A tyrosine set in a helix, with an asparagine and an isoleucine directly after it, is the landmark of the site examined here on trans-aconitate 2-methyltransferase. A nanobody directed at this site was altered in successive trials, each applying script-chosen mutations to the best design so far, called the current lead. All structures and outcomes came from a structure prediction model, not from measurement, and real binding may differ.

The target sequence was: MNIYNPIDLLFGGMEKLGPGGNVHTLHLLRLLPKQQFRVIVDAGCGVGRQTMVLAKELGTLVHAVDSHEAFLNDLTQRAKEARIEHLVQTHCMDMKDIPDVFQHIDLLWSEGAAYNIGFSNALTIWASAINPDGFAVVSELSWLREQVPNAVREFFQSGYPDMQSIQQNLAVAENAGYRVLTTYTLPKEAWVEGYYDVLEPRAKALIDHPDSSVRDFAVETVKEIEIFRCSEDSYGYVFYVLQRT

The starting nanobody was: QVQLVESGGGLVQAGGSLRLSCAASGLTLEDYIVAWFRRAPGKEREFVAAIRSGVGSTYYADSVKGRFTISRDHAKNTVSLQMNSLRPEDTAVYYCAANKDFRPFRYKLVAYYDYWGQGTRVTVSA

Structure prediction before any mutation:
Amino acid sequence: MNIYNPIDLLFGGMEKLGPGGNVHTLHLLRLLPKQQFRVIVDAGCGVGRQTMVLAKELGTLVHAVDSHEAFLNDLTQRAKEARIEHLVQTHCMDMKDIPDVFQHIDLLWSEGAAYNIGFSNALTIWASAINPDGFAVVSELSWLREQVPNAVREFFQSGYPDMQSIQQNLAVAENAGYRVLTTYTLPKEAWVEGYYDVLEPRAKALIDHPDSSVRDFAVETVKEIEIFRCSEDSYGYVFYVLQRT
Amino acid sequence: QVQLVESGGGLVQAGGSLRLSCAASGLTLEDYIVAWFRRAPGKEREFVAAIRSGVGSTYYADSVKGRFTISRDHAKNTVSLQMNSLRPEDTAVYYCAANKDFRPFRYKLVAYYDYWGQGTRVTVSA
Repeated sequence: MNIYNPIDLLFGGMEKLGPGGNVHTLHLLRLLPKQQFRVIVDAGCGVGRQTMVLAKELGTLVHAVDSHEAFLNDLTQRAKEARIEHLVQTHCMDMKDIPDVFQHIDLLWSEGAAYNIGFSNALTIWASAINPDGFAVVSELSWLREQVPNAVREFFQSGYPDMQSIQQNLAVAENAGYRVLTTYTLPKEAWVEGYYDVLEPRAKALIDHPDSSVRDFAVETVKEIEIFRCSEDSYGYVFYVLQRT
Repeated sequence: QVQLVESGGGLVQAGGSLRLSCAASGLTLEDYIVAWFRRAPGKEREFVAAIRSGVGSTYYADSVKGRFTISRDHAKNTVSLQMNSLRPEDTAVYYCAANKDFRPFRYKLVAYYDYWGQGTRVTVSA
């Protein structure tokens, strides 16, 4: 019997489960030097918020890849409700296997997913499936500057020591066979609106919960939000806009 | 049916070593983040170590860094925990856990993991 599920208690009913938003996906699309693509893949699409934006804006079939069949079923249903099911095709597979299924990709999109297989590893793997001069837009948590408050540095060293600077990630992308066109750092509003502003009061209400698994999850959530507020712009969610060379 | 089975527990003197193993059936560990947790008598489960099996990245609780090493064997579909320089405070039931997705920070929390083994007992005598 699962009486206490901290994920459901904290995130249940939320429309947004991470930083981002449709306006930012649209902005990123407009940073690309062209707006017409034959083969489009959304890698690690989740429930496909950005998939829907891509499909509507580009008016071309988007191949949505995720390993969670339930997420893909949700996406398919929402595409039907929006009358764009002909522009979305789902693929239940691991996104590391994209080169086994897709050839000649013109645009590869990945929001909030590459870290699952590692930013460097993802870019290296996907390069073989992307056409020469094709594009990739991939997000990754990144250090924005060298001066990092001690509390922030310690928090990330404890929980995500893999995190690299923008400059390191630019080098990673170049070494993986891409030219860097630009980067886009999500503004602070993309972290707060519909995400932290919903999550924080829920987490604070659970910080004294009798179940330790709920309490620990809530405490970690409150700490994450406090770190964000004292970050002094030292870290952010950065989109790397790339072209395969 | 998904099943995680721990082995390798036992009685060892302080300063000694043990190697725990977690064997999986019904899932391919290469696609998972796999962690070891432990529960000392009268305490809650606490994070020990994790490995992102596909990528190979490893993470350790401060209390075990430098003494414990987590590793994987894709051919055997197992994850192991080499425990060196054992101390009496390492006495606990050790649990293997797995989750499909990696999430920074959250992987250290018990509620993050969908699959659990039944545990293997480690006793470190003074």

Residues were numbered sequentially along each chain, not by an antibody scheme. At the start, the binder's CDR3 laid Phe102 and Pro104 against the target's Tyr115 and Tyr160, and Phe105 against a patch including the target's Phe155 and Phe156. In CDR2, Arg52 formed a salt bridge with the target's Asp162.

The first trial combined R103Y and R106F in CDR3, and predicted binding was improved. The binder's Arg103 had hydrogen-bonded to the backbone of the target's Leu17. Tyr103 instead lay against the target's Phe11, Tyr195 and Glu224, hydrogen-bonding to the latter two and, through its backbone, to Tyr115. The binder's Arg106 had made hydrogen bonds to the target's Phe217 backbone and Thr221, and a salt bridge with Glu224, whereas Phe106 settled among Phe11, Phe217 and Glu220. Rings plausibly suited this aromatic surface better than charged groups, although neither mutation could be credited alone. Both were carried forward.

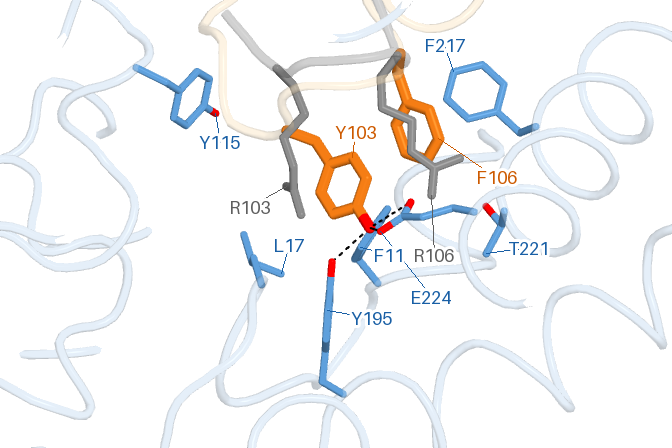
R103Y and R106F, with old side chains in gray, new ones in orange and target residues, including Phe11, Tyr195, Phe217 and Glu224, in blue. Only one of the repeated predictions is pictured each time, with dashes for its possible hydrogen bonds; the text follows the consensus of the predictions, so the two can differ.

Y107R, in the second trial, left predicted binding unchanged. The binder's Tyr107 had hydrogen-bonded to the backbone of the target's Ser158 and rested on Gly159, while arginine only grazed Tyr115, Asn116 and Gly159. The tyrosine's contacts therefore seemed dispensable, but the mutation offered no gain and was not kept.

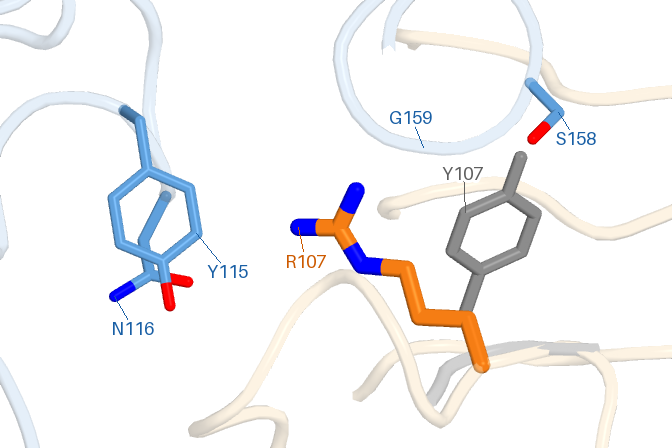
Y107R beside the target's Tyr115, Asn116, Ser158 and Gly159.

The third trial, P104V, was predicted to weaken binding. In the current lead, the binder's Pro104 sat against the target's Tyr115. Valine lost that contact and scarcely reached Gly159, and a hydrogen bond from the binder's Lys100 backbone to the target's His68 also disappeared. A side chain that branches next to the backbone may have fitted this part of the loop poorly. Proline was retained.

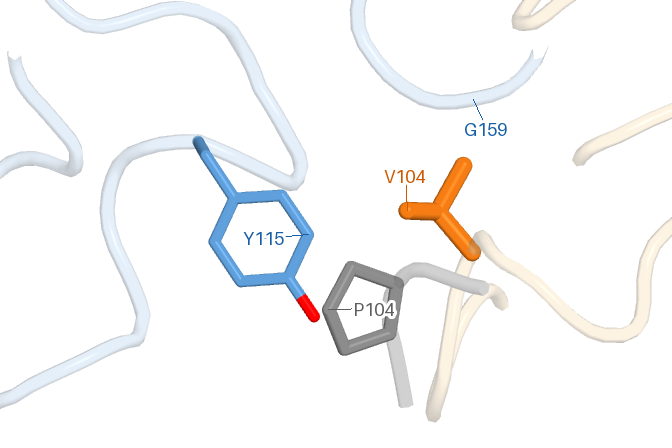
P104V with the target's Tyr115 and Gly159.

With F102L, the fourth trial produced a design much less likely to bind, by the model. The binder's Phe102 had nestled against the target's Ile7, Phe11 and Phe71. Leucine preserved the backbone hydrogen bond to the target's Tyr115 but lay against His68, away from that hydrophobic cluster. Being nonpolar was apparently not enough to reproduce the fit of the ring in this lead, and the mutation was discarded.

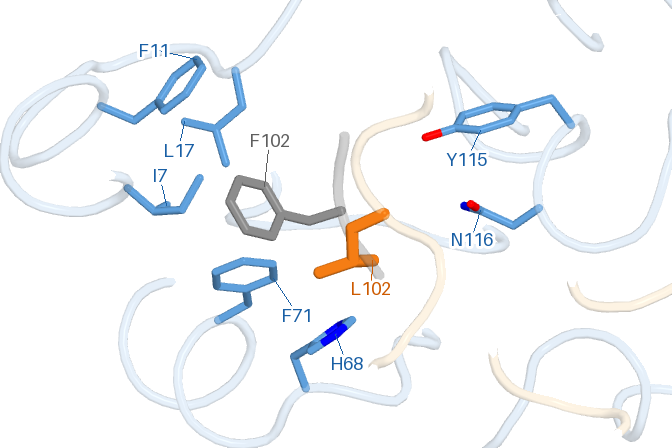
F102L among the target's Ile7, Phe11, His68, Phe71 and Tyr115.

The fifth trial paired F102I with F105N and was predicted to be harmful. Like leucine, the binder's Ile102 left the hydrophobic cluster for the target's His68. Its Asn105 hydrogen-bonded to the target's Glu224 but gave up the packing that Phe105 had made with Phe155, Phe156 and Gly159. Lost nonpolar contact was a likely cause, though the cost could not be divided between the positions. Neither mutation was adopted.

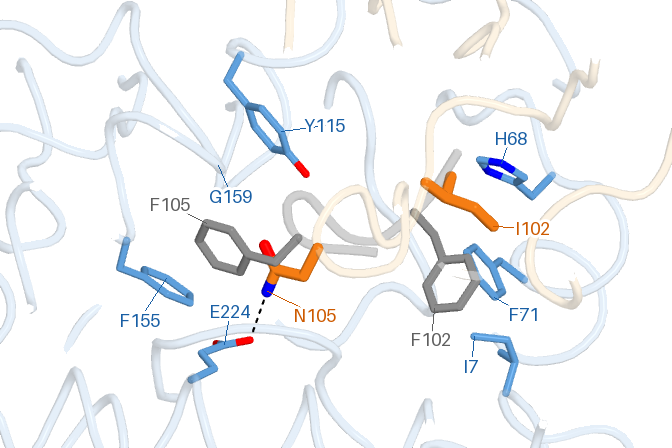
F102I and F105N with target residues including His68, Phe71, Phe155 and Glu224.

In the sixth trial, G54F in CDR2 was predicted to strengthen binding. Having no side chain, the binder's Gly54 had only brushed the target's Lys96. Phenylalanine reached across Lys96, Ile117, Asn121 and Ile125, where the isoleucines and the hydrocarbon stem of the lysine offered a surface suited to a broad ring. This packing presumably outweighed a lost hydrogen bond from the binder's Ser53 to the backbone of the target's Asn116. The design became the current lead.

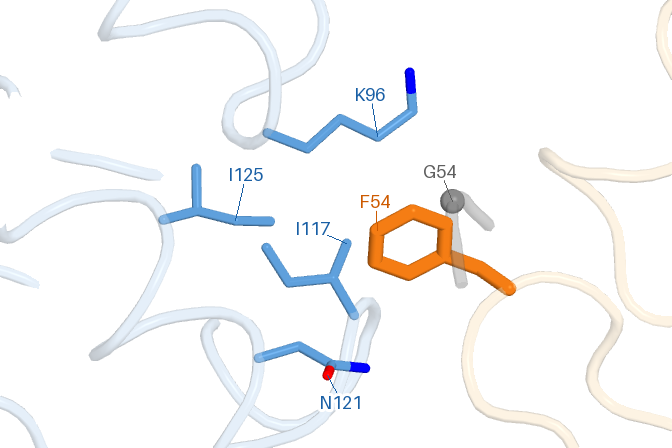
G54F with the target's Lys96, Ile117, Asn121 and Ile125.

K108Q, the seventh trial, was predicted to be harmless. The binder's Lys108 had hydrogen-bonded to the target's Ser158, and glutamine bonded to Glu220 instead. Exchanging polar partners appeared to be an even trade, so the current lead kept its lysine.

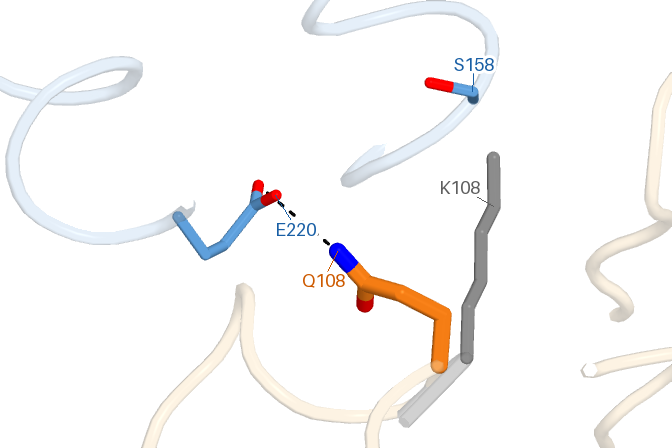
K108Q with the target's Ser158 and Glu220.

The eighth trial introduced F54S, and predicted binding was reduced. The binder's Ser54 still met the target's Ile117 but no longer covered Lys96, Asn121 or Ile125. This supported the inference that a small, polar side chain could not make use of the patch, and Phe54 stayed.

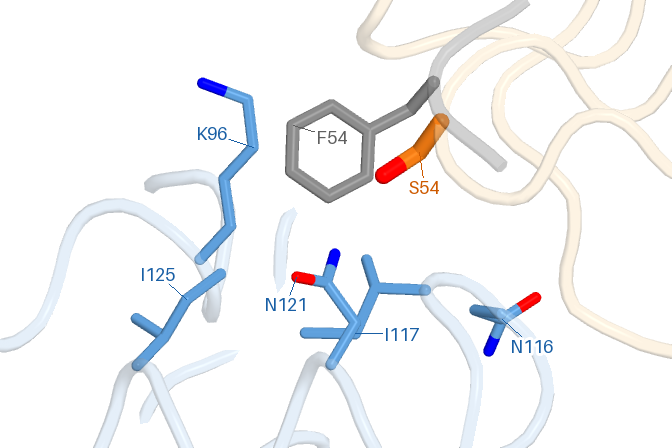
F54S near the target's Lys96, Ile117, Asn121 and Ile125.

Together, Y103S and K108T made the design of the ninth trial less likely to bind, by the model. In this lead the binder's Tyr103 made only glancing contact with the target's Tyr115, to which Ser103 formed a backbone hydrogen bond. The binder's Thr108 lost the bond to the target's Ser158 without finding a stable replacement, and its Phe105 slipped off the target's Gly159. Threonine may have been too short to reach a partner as lysine and glutamine had, but its effect was not isolated. The pair was set aside.

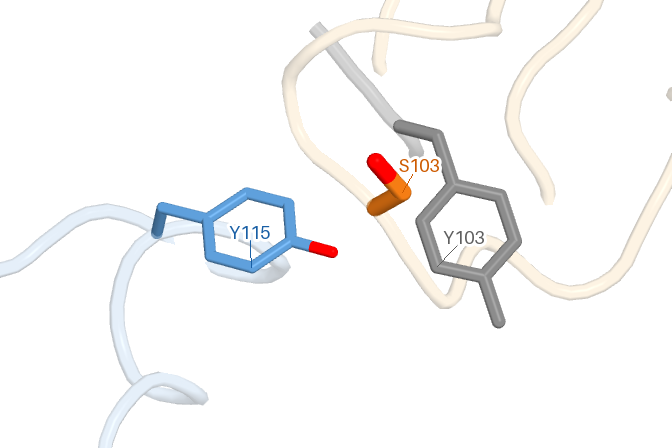
Y103S beside the target's Tyr115.

F106S was predicted to be harmful in the tenth trial. The binder's Phe106 had been in contact with the target's Ile7, Phe11, Phe217 and Glu220, whereas serine hardly reached Phe217. Because this mutation was made alone, it gave direct support to the value of a large side chain spanning these helical residues. The phenylalanine was kept.

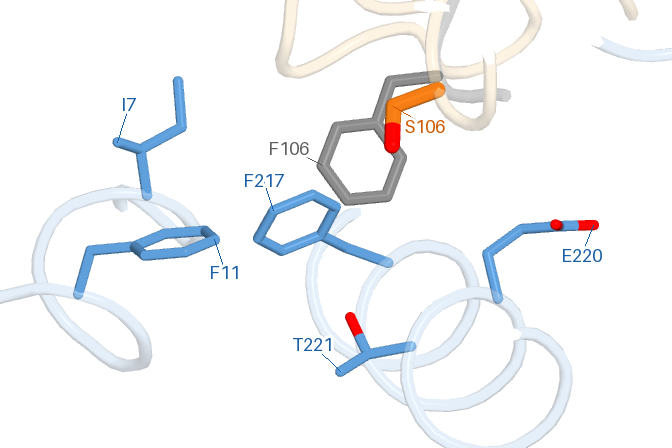
F106S among the target's Ile7, Phe11, Phe217, Glu220 and Thr221.

The eleventh trial, F54I, reduced predicted binding. The binder's Ile54 maintained contact with the target's Lys96 and Ile117 but fell short of Asn121 and Ile125, and the binder's Asp31 came near the like-charged Asp97 of the target. Taken with glycine and serine, the result suggested that position 54 needed reach as well as hydrophobicity. The current lead stood.

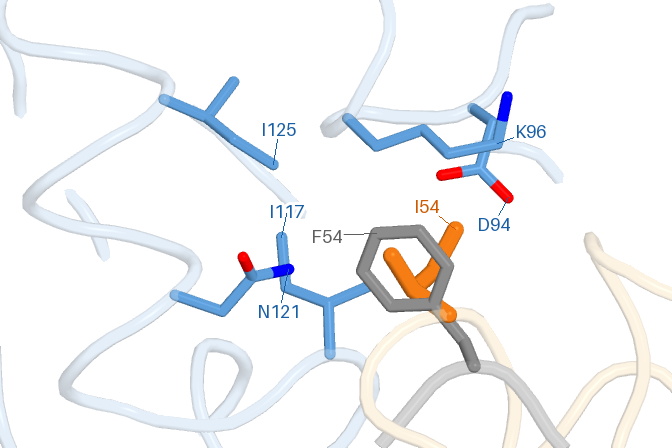
F54I with target residues including Lys96, Ile117, Asn121 and Ile125.

In the twelfth trial, S57T in CDR2 was predicted to be helpful. The binder's Ser57 had hydrogen-bonded to Asp162, in a loop of the target, and threonine kept that bond while also packing against the same residue. Its extra methyl group probably made for a closer fit without sacrificing the hydroxyl. Although the binder's Tyr107 ceased to rest on the target's Gly159, the mutation was carried forward.

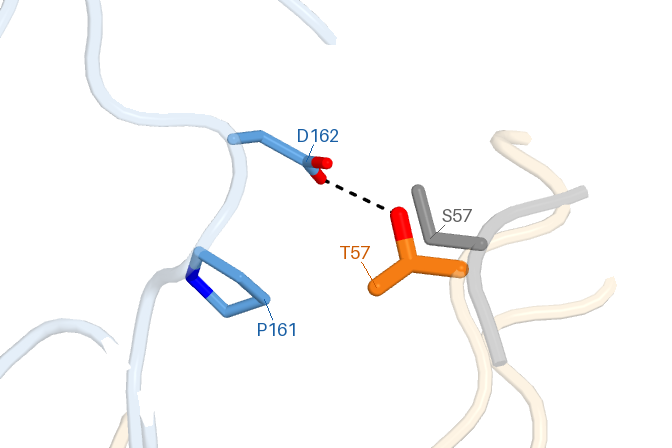
S57T beside the target's Pro161 and Asp162.

Y103S and Y107I were combined in the thirteenth trial, with no appreciable change in predicted binding. The binder's Tyr103 had by then lain against the target's Ile7, and its Tyr107 had bonded to the backbone of the target's Ser158. Neither replacement held a lasting contact. New hydrogen bonds from the binder's Arg52 and Tyr59 to the target backbone at Asn116 and Gly159, respectively, may have compensated. The pair was not kept, but its tolerance hinted that K108T had contributed to the loss in the ninth trial.

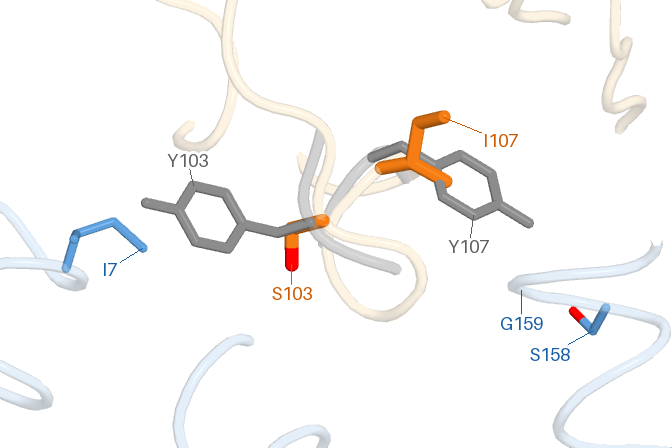
Y103S and Y107I with the target's Ile7, Ser158 and Gly159.

After P104F, in the fourteenth trial, the design was about as likely to bind as before, by the model. The binder's Pro104 had rested on the target's Gly159, while phenylalanine extended to Tyr115, Leu141 and Tyr160. The contacts did not explain why this added packing brought no benefit. Proline remained in the current lead, though it was evidently not the only acceptable residue.

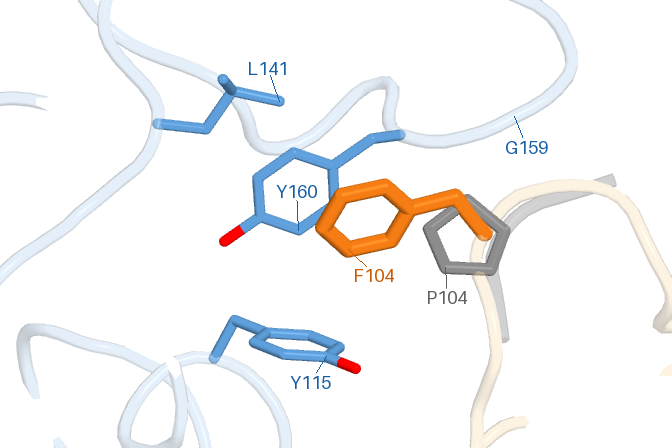
P104F with the target's Tyr115, Leu141, Gly159 and Tyr160.

The fifteenth trial repeated P104F alongside A111G, and predicted binding was unchanged. The binder's Phe104 now met the target's Tyr115, Phe156, Gly159 and Tyr160. Its Gly111 lost the contact that alanine had made with the target's Pro6 and only skimmed Ser213 and Phe217. Since P104F alone had been neutral, the alanine's methyl group seemed to matter little. Neither mutation was taken up.

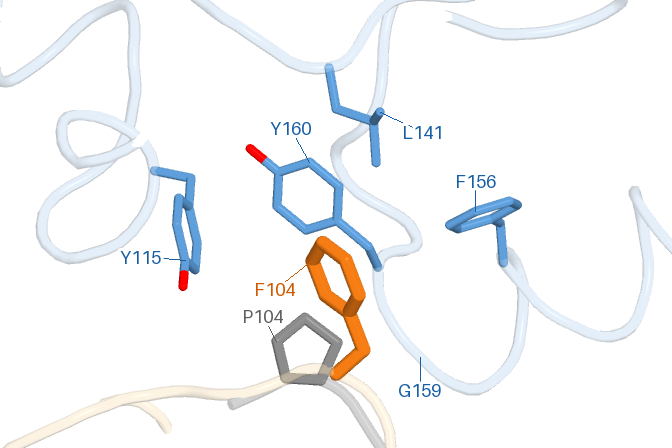
P104F among the target's Tyr115, Leu141, Phe156, Gly159 and Tyr160.

F102K with Y107N, the sixteenth trial, was predicted to be harmless. In this lead the binder's Phe102 lay on the target's Tyr115 and made backbone hydrogen bonds to Tyr115 and Asn116. Lysine instead packed against the target's His68 and hydrogen-bonded to it, while the binder's Asn107 lost the bond to the target's Ser158. Lysine may have fared better than leucine or isoleucine because it could offer the histidine a polar partner, but the lead and the accompanying mutations also differed. The pair was not retained.

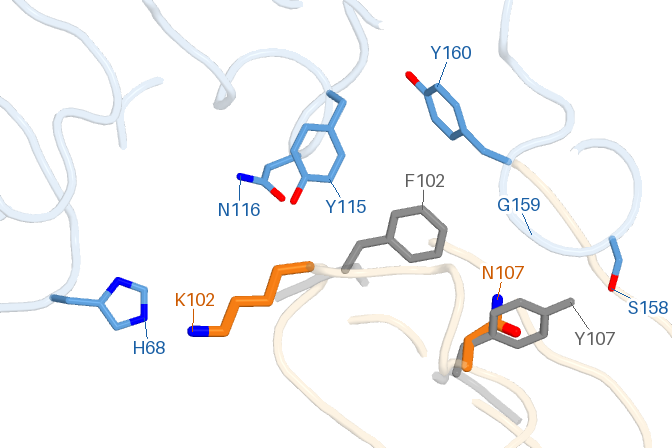
F102K and Y107N with target residues including His68, Tyr115, Asn116 and Ser158.

In the seventeenth trial, V110P was predicted neither to strengthen nor to weaken binding. Neither valine nor proline at this binder position engaged the target consistently. The neighbouring Ala111 lost its contact with the target's Pro6, again at no evident cost, and the current lead was left as it was.

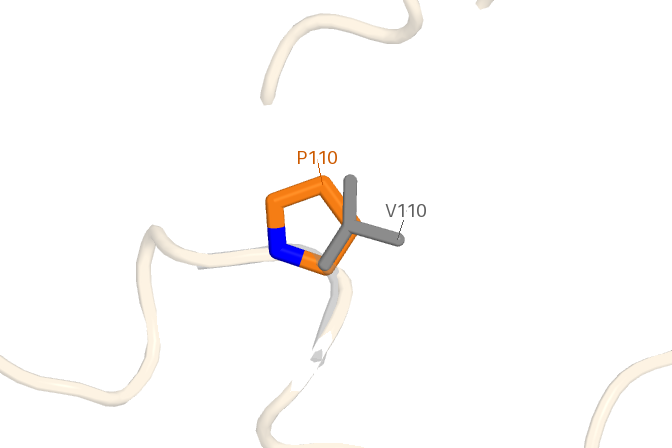
V110P in the binder, with no target residue near enough to be drawn.

The best design overall was thus that of the twelfth trial, carrying G54F, S57T, R103Y and R106F. By the model it was much more likely to bind than the starting nanobody, and its interface was predicted with confidence.

Its sequence was: QVQLVESGGGLVQAGGSLRLSCAASGLTLEDYIVAWFRRAPGKEREFVAAIRSFVGTTYYADSVKGRFTISRDHAKNTVSLQMNSLRPEDTAVYYCAANKDFYPFFYKLVAYYDYWGQGTRVTVSA

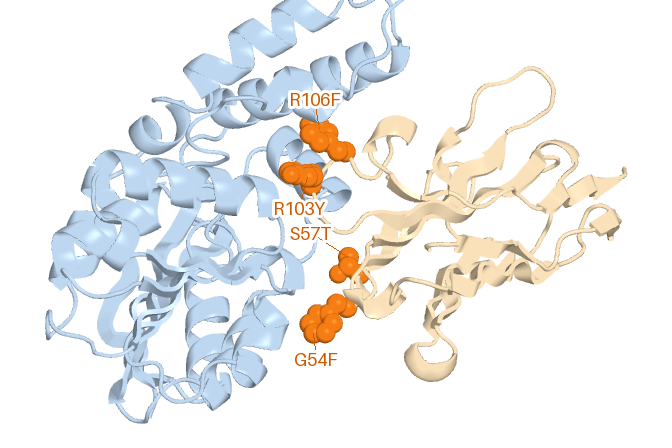
The whole final complex, with the target in pale blue, the binder in pale orange and the side chains changed by G54F, S57T, R103Y and R106F as orange spheres.

For this target, the predictions favored large aromatic side chains on separate hydrophobic patches: the binder's Phe54 over the target's Lys96, Ile117, Asn121 and Ile125, and its Phe106 against the target's Phe11 and Phe217. The binder's Phe105 covered the target's Phe155 and Phe156, although it was never varied alone. At the target's Asp162 the preference was for polar partners, with the binder's Thr57 supplying both a hydroxyl and packing beside the salt bridge from its Arg52. Phenylalanine remained the best-supported choice at binder position 102, with lysine tolerated in one combination.

The predictions argued against smaller side chains at binder positions 54 and 106, leucine at 102 and valine at 104, and against the pairs F102I with F105N and Y103S with K108T. Positions 107, 110 and 111 accepted the substitutions tried, as did 103 and 108 in some settings. Added bulk was not favored everywhere, since the same phenylalanine that improved predicted binding at position 54 made no difference at 104.